Antibody Fv design against an SH3b domain-containing protein

The target was an SH3b domain-containing protein from Sorangium cellulosum.

Target sequence: MTNGAINAACADSLTLRSSPGGATIGTMYTGPYNGISKFYVASTDKNGWSYGYSYSLGSWGYAMAYYLTTSYGESGTPGQIGYNYACYRSDGTGRGGGIG

Starting Fv, numbered sequentially along each chain: VH: DVQLQESGPSLVKPSQTLSLTCSVTGDSIPVDIWSWIRKFPGNRLEYMGYVDFNGDTYYNPSLKSRISITRDTSKNQYYLDLNSVTTEDTATYYCANVALQYWGQGTLVTVSA VL: DIVLTQSPATLSVTPGNSVSLSCRASQSVSVLLHWYQQKSHESPRLLIKYSSTRASGIPSRFSGSGSGTDFTLSINSVETEDFGMYFCQQNSPETRTFGGGTKLEIK

Co-folded model of the target and the binder:
Amino acid sequence: MTNGAINAACADSLTLRSSPGGATIGTMYTGPYNGISKFYVASTDKNGWSYGYSYSLGSWGYAMAYYLTTSYGESGTPGQIGYNYACYRSDGTGRGGGIG
Amino acid sequence: DVQLQESGPSLVKPSQTLSLTCSVTGDSIPVDIWSWIRKFPGNRLEYMGYVDFNGDTYYNPSLKSRISITRDTSKNQYYLDLNSVTTEDTATYYCANVALQYWGQGTLVTVSA
Amino acid sequence: DIVLTQSPATLSVTPGNSVSLSCRASQSVSVLLHWYQQKSHESPRLLIKYSSTRASGIPSRFSGSGSGTDFTLSINSVETEDFGMYFCQQNSPETRTFGGGTKLEIK
């Protein structure tokens, strides 16, 4: 997770919340058909909640910082043959996929 | 409340650049991502693209070589330039936020010789 | 590209009757499917977000359902103010596409 930057929601699904741990606003999806879900991080609290803007949901809210990363890339167009993506969290765990 | 207003010429000649301005006004203007959409005769809607907080853009691939979306954050204004227009670019042009919750009233642009 | 196919293209209905409008996606869009109404000389108006959640101020006669590829907008007891165009729109990360629309006509 990097404050002041566009991060990837590096999880198959990641919940956007109205407050840290609070009520659900919506879900960000990352995968070969949806592509990488982008999240601009404005700030992150000491308990690992990032306040930011979800591009797919068009909404400000809180997401778990653990799943947010600037270590990501993609090639091709989501939903089309030849698309691939990968993202890596700070602990080295990651997600990846494609359409062959 | 947030209000969006499109402005620009209503008539553009073929091969010219169509240039429009979206002005965002209101009591508390949210920090948001603003985008352009157009509606052709016959009621087909096409999402054109957006410009984000960093000035990075997304463009519909069908328009990628001809479209430019820019912003002036000090004026809360967002600009559409569509190059090399043809009569097929005749449409009503809307600005909206990226979530398509707030829409402008739309402006008809006719491309005609 | 994800293609949204709406049917029927035109639907004629007597006020007071109920109708269902269909939107089919060429690939799964999960629940990231929204419905808009556009009356003549007006901007599109958001009706249903995320397949089934009514937007603020939308009458309860409008409802939505579906996930994945098949989605339905239902209007119970159509009123004369409801005629116009209805569009579905998908919202996969940065891609936005619209269906071709259904024209609702009052008989």

All structures and binding outcomes described here were computed, and none was measured.

The first mutant was heavy I33A + light L32H. In the starting design, which served as the initial working design, heavy I33 lay against target Y53 and Y55, and light L32 against target Y29. In terms of predicted binding, the pair made the Fv far inferior, and no reliable pose emerged. Both substitutions took aliphatic surface away from tyrosine rings, a plausible cost, although their effects could not be separated.

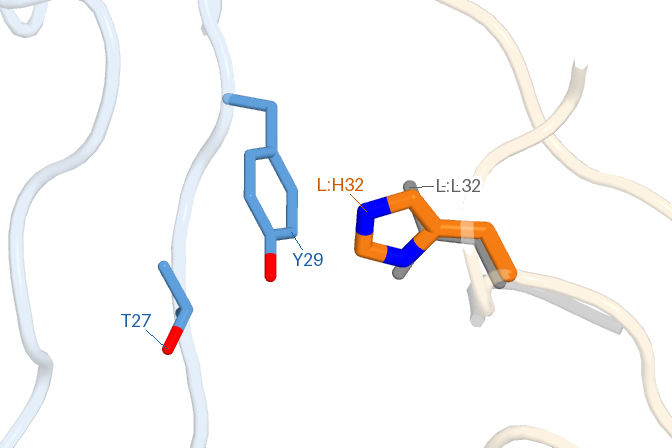
Light L32H overlaid on the earlier pose near target T27 and Y29, with the old side chain gray, the new one orange and target residues blue. Here and below, any dashes link polar atoms that lie close in one sampled model; a bond that most other predictions lack is treated as absent in the text.

Light Y50K + N91G changed two backbone contacts. Light Y50 rested on target L57 and hydrogen-bonded to its backbone, while light N91 bonded to the backbone of target S56. Judged against the working design, the modelled hold was far looser, with no dependable placement. Glycine has no side chain to offer a bond, and lysine is a poor substitute for a ring beside leucine, so either could have been responsible.

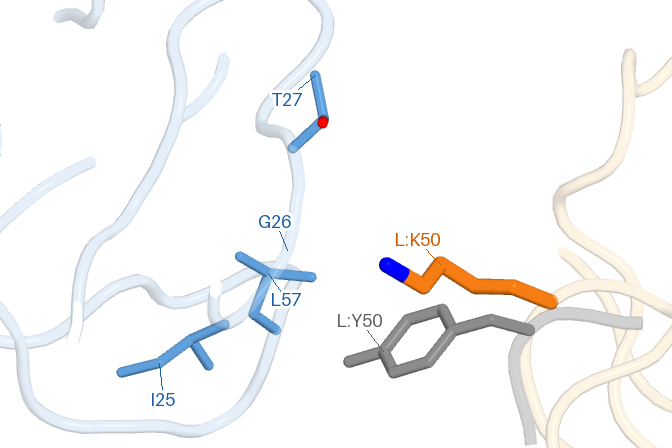
Light Y50K overlaid on the earlier pose near target I25, G26, T27 and L57.

Light R96Q replaced a CDR-L3 arginine that hydrogen-bonded to the backbone of target Y55. Following this substitution, the target was predicted to be bound far worse, and the complex could not be modelled with confidence. Glutamine can donate hydrogen bonds, but it probably lacked the reach or charge needed here.

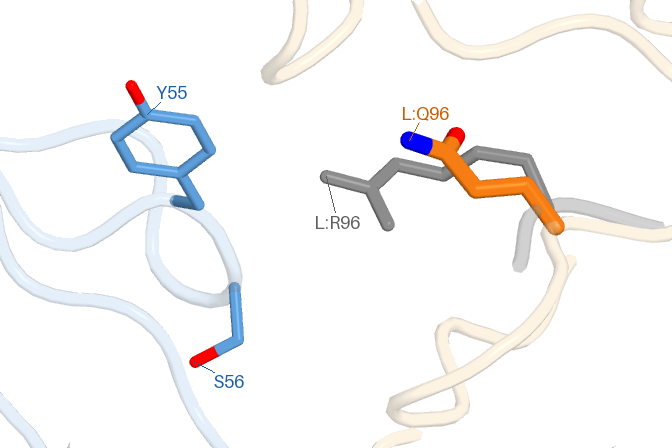
Light R96Q overlaid on the earlier pose near target Y55 and S56.

In heavy F53P + A99S, the original phenylalanine sat among target Y40, Y53 and W60, and the alanine lay against target G58. The mutant showed greatly reduced predicted binding and no settled pose. Losing a ring from an aromatic cluster seemed the likelier cause, though the serine's share was unknown.

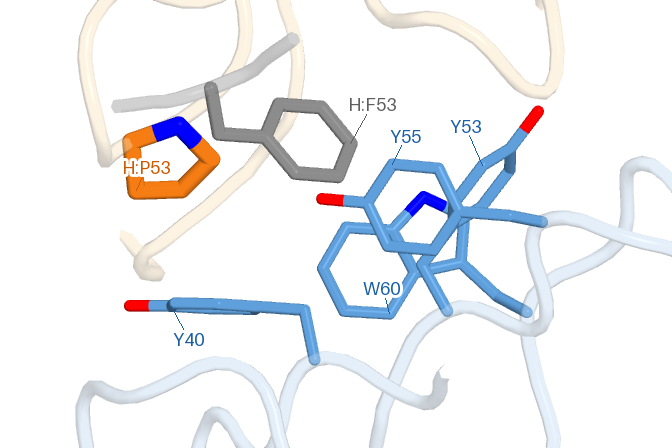
Heavy F53P with target Y40, Y53, Y55 and W60.

Heavy Y50M exchanged a CDR-H2 tyrosine that leaned on target Y55. Grafting it onto the working design greatly loosened the computed grip and left the pose uncertain. A flexible hydrophobic chain apparently could not stand in for the flat ring.

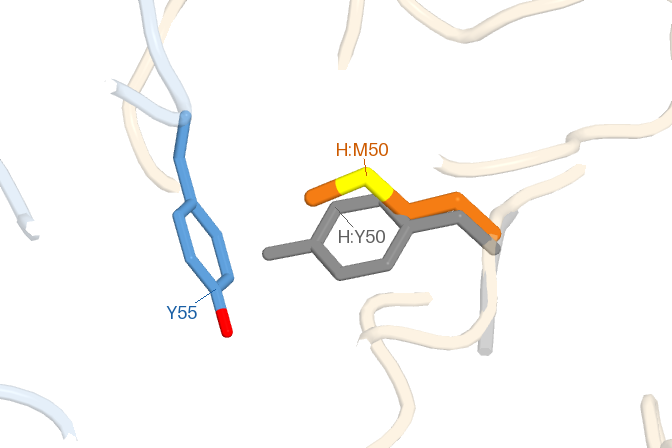
Heavy Y50M overlaid on the earlier pose near target Y55.

The next mutant was heavy N54I + light S30Q + light N91S. Heavy N54 only grazed target I6 and Y40, light S30 grazed target Y29, and light N91 held the bond to the target S56 backbone. For predicted binding, the combination was far superior, and it became the working design. Heavy I54 settled against target I6, light Q30 lay along target Y29 and bonded to target N34, and light S91 kept the S56 bond. Light Q27 and P93 also gained bonds to the backbones of target Y33 and S56, respectively. Filling out marginal contacts while preserving an existing bond probably helped, but no substitution could be credited alone.

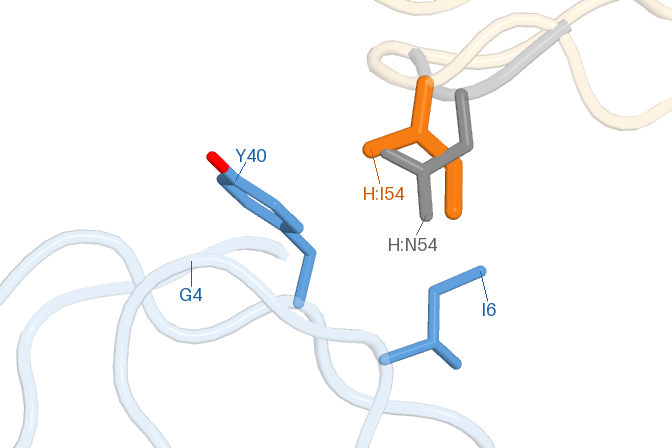
Heavy N54I with target G4, I6 and Y40.

Light S28H + V29Q + S91Q involved one residue that brushed target N34, one with no lasting contact, and the serine bonded to the target S56 backbone. Against the working design, the predicted hold was far looser. Light Q91 kept that bond and added contact with S56, while light H28 and Q29 only skimmed the target's Y33 and N34 loop. However, light Q27, Q30 and Y50 lost their bonds to target Y33, N34 and L57, respectively, suggesting that the bulkier side chains had displaced their neighbours.

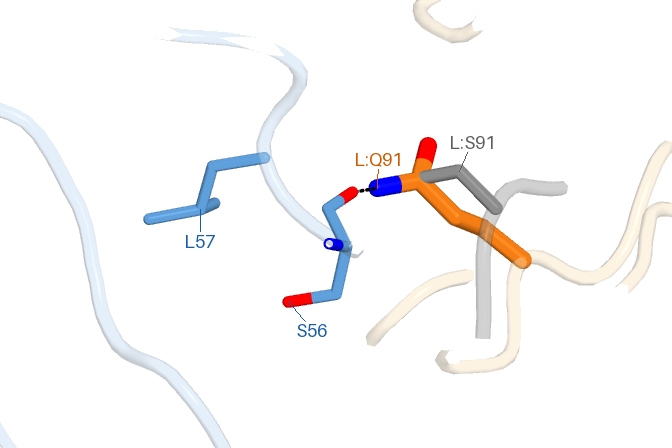
Light S91Q with target S56 and L57.

Light Q30P replaced the glutamine that touched target Y29 and bonded to target N34. With proline there, the target was expected to be bound worse. The new residue touched both partners but could not form the hydrogen bond, which probably explained the decline.

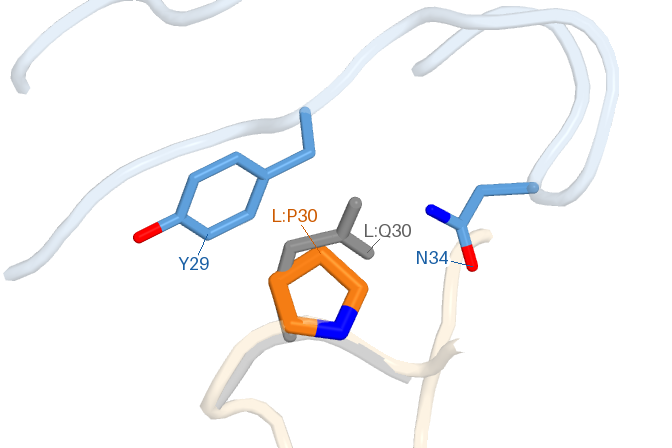
Light Q30P with target Y29 and N34.

Light T95L altered a CDR-L3 residue with no consistent target contact. The mutant showed improved predicted binding and was carried forward. Leucine made no steady contact either, and light P93 lost its packing against target G35, I36 and S37. The contacts did not explain the gain, though a change in loop shape was possible.

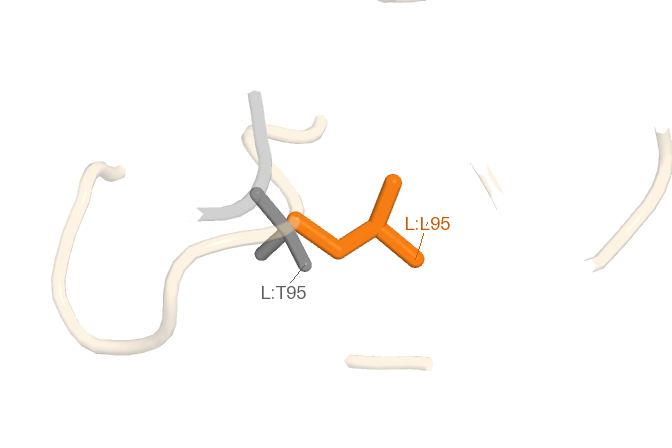
Light T95L, with no target residue close enough to be drawn.

Heavy F53Y + light S92G + light E94G changed the ring in the target's aromatic cluster, a serine bonded to target N34, and a glutamate forming a salt bridge with target K38. Adding these to the working design greatly loosened its modelled grip, and no trustworthy pose remained. The glycines removed polar side chains and may have made CDR-L3 too flexible, but the added hydroxyl could also have contributed.

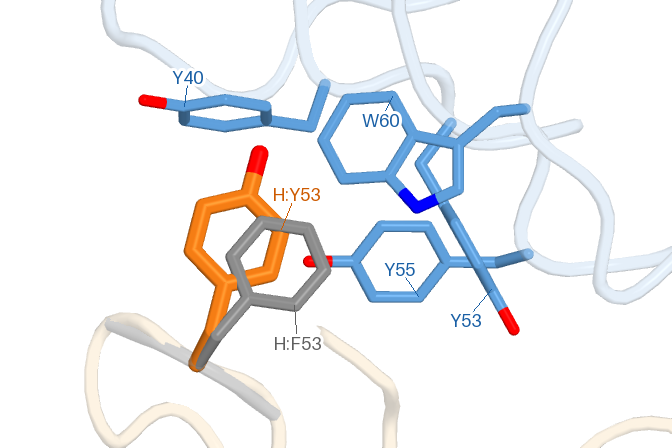
Heavy F53Y overlaid on the earlier pose near target Y40, Y53, Y55 and W60.

Light R96N returned to the arginine bonded to the target Y55 backbone. As a binder, this mutant was predicted to be far inferior. Asparagine made no stable contact, light S92 lost its bond to target N34, and light E94 came near the like charge of target E74. Together with light R96Q, this suggested that a shorter, neutral amide could not anchor the loop as arginine did.

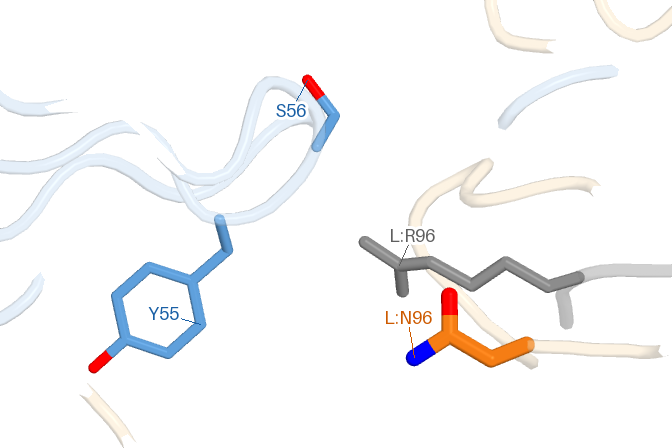
Light R96N with target Y55 and S56.

In heavy I33V + light P93Q, the isoleucine had contacted target Y53 and Y55, while the proline by then only brushed target Y33 and N34. Compared with the working design, the computed hold was firmer, and both substitutions were kept. Valine retained both tyrosine contacts. Light Q93 bonded to the backbones of target Y33 and P78 and nestled against N34 and P78. Light S92 gained a bond to target N34 through its own backbone, while heavy D32 lost its packing with target Y53. The new polar network was the likelier source of the gain, although neither substitution was tested alone.

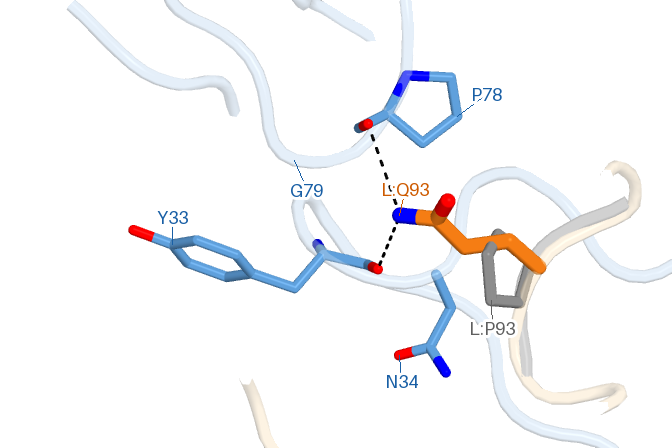
Light P93Q with target Y33, N34, P78 and G79.

Light Q27F replaced a glutamine that lay against target Y33 and bonded to its backbone. Afterwards, the target was predicted to be bound about as well as before, and the working design was left unchanged. Phenylalanine kept the Y33 contact without the bond, and light Q93 lost its packing with target P78. Contact between the rings may have offset those losses.

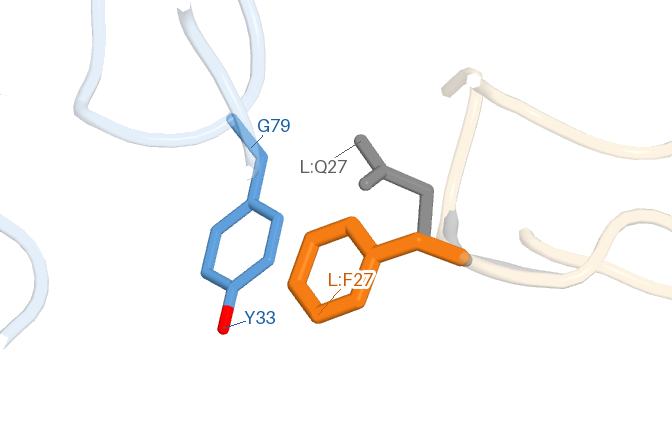
Light Q27F with target Y33 and G79.

Heavy D52V removed an aspartate that both touched and hydrogen-bonded to target Y55. The mutant showed sharply reduced predicted binding and could not be placed reliably. Valine is similar in size but cannot accept a hydrogen bond, so that bond was probably important.

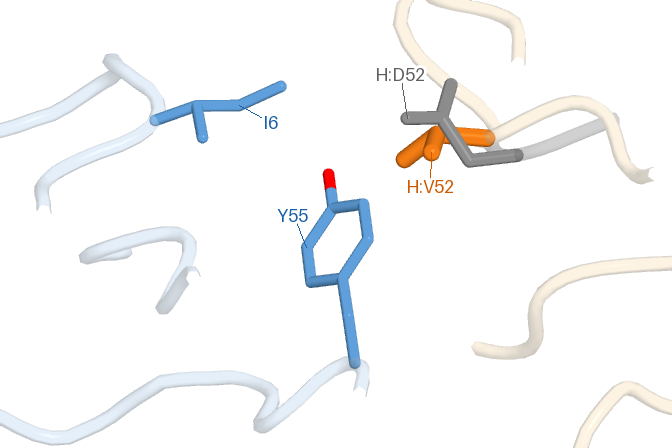
Heavy D52V with target I6 and Y55.

Heavy D52R + F53L changed the same aspartate along with the ring contacting target Y40, Y53 and W60. Introducing the pair greatly weakened the predicted grip, again without a credible pose. Arginine, like valine, could not replace the acceptor, which may have been enough to explain the result. The cost of leucine remained unresolved.

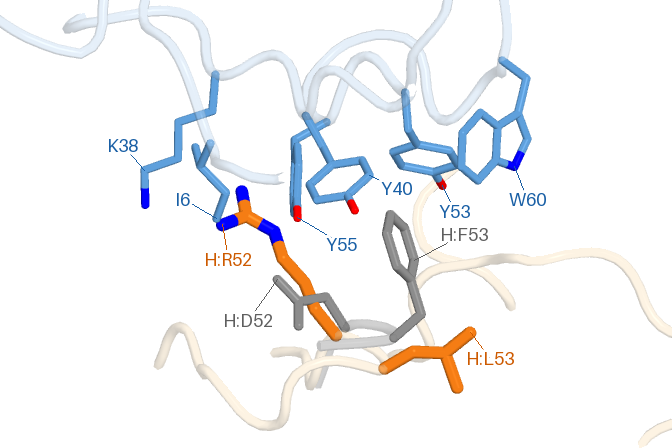
Heavy D52R + F53L overlaid on the earlier pose near target I6, K38, Y40, Y53, Y55 and W60.

Heavy A99I + light Y50N altered the alanine against target G58 and the tyrosine that touched and bonded to target L57. In modelled binding, the mutant was inferior to the working design. Isoleucine still contacted G58, but asparagine lost the backbone bond and only skimmed target I25 and L57. Its shorter reach was a likely cause, though the extra bulk at heavy 99 could not be excluded.

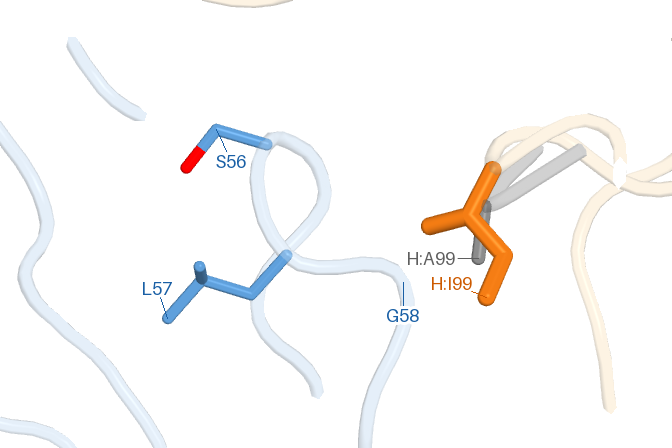
Heavy A99I with target S56, L57 and G58.

Heavy F53Y + light Y50L again varied the ring in the target's aromatic cluster and the tyrosine bonded to the target L57 backbone. Set against the working design, the predicted hold was looser. Heavy Y53 kept contact with target Y40 and W60 but not target Y53, and heavy I54 lost its packing with target Y40. Light L50 touched target L57 without a hydrogen bond. Either change could have mattered, but the pose survived, hinting that the light-chain glycines had contributed to the earlier, larger loss involving heavy F53Y.

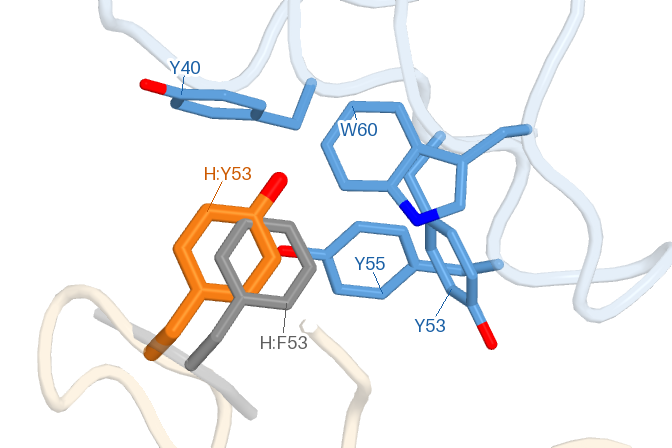
Heavy F53Y with target Y40, Y53, Y55 and W60.

The best design carried heavy I33V + N54I and light S30Q + N91S + P93Q + T95L. It had a confidently modelled interface and was predicted to bind far better than the starting Fv.

Final sequence: VH: DVQLQESGPSLVKPSQTLSLTCSVTGDSIPVDVWSWIRKFPGNRLEYMGYVDFIGDTYYNPSLKSRISITRDTSKNQYYLDLNSVTTEDTATYYCANVALQYWGQGTLVTVSA VL: DIVLTQSPATLSVTPGNSVSLSCRASQSVQVLLHWYQQKSHESPRLLIKYSSTRASGIPSRFSGSGSGTDFTLSINSVETEDFGMYFCQQSSQELRTFGGGTKLEIK

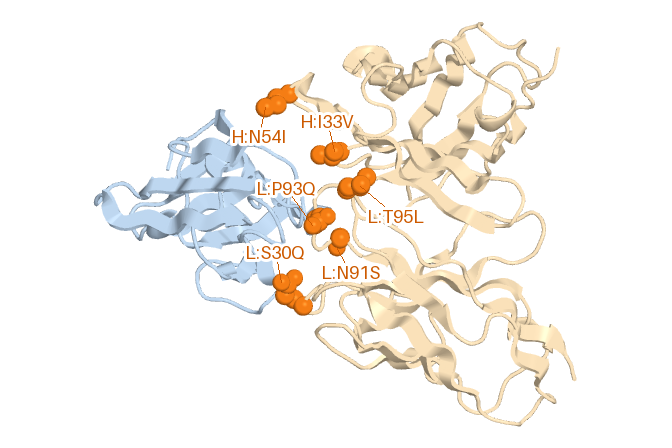
The final complex, with the target pale blue, the binder pale orange and side chains that differ from the start shown as orange spheres.

Overall, the predictions favored a binder that covered the target's aromatic surface and hydrogen-bonded to its exposed backbone. Target Y55 appeared central, calling for a ring at heavy 50, an acceptor such as aspartate at heavy 52, and arginine at light 96. Each tested single substitution at these positions was predicted to be very costly. Around target I6, Y40, Y53 and W60, the favored residues were phenylalanine at heavy 53 and branched hydrophobic side chains at heavy 33 and 54. Tyrosine at light 50 suited target L57, and serine at light 91 sufficed for the S56 bond, although the evidence for these preferences came from combined substitutions.

The predicted gains mostly came where contact had been marginal. Glutamines at light 30 and 93 reached the target's Y33 and N34 loop, and leucine at light 95 helped for reasons that remained unclear, while light 27 accepted either glutamine or phenylalanine. The predictions argued against proline at light 30 and, less directly, against added bulk across light 28, 29 and 91 or glycines in place of the CDR-L3 side chains that engaged target N34, K38 and S56.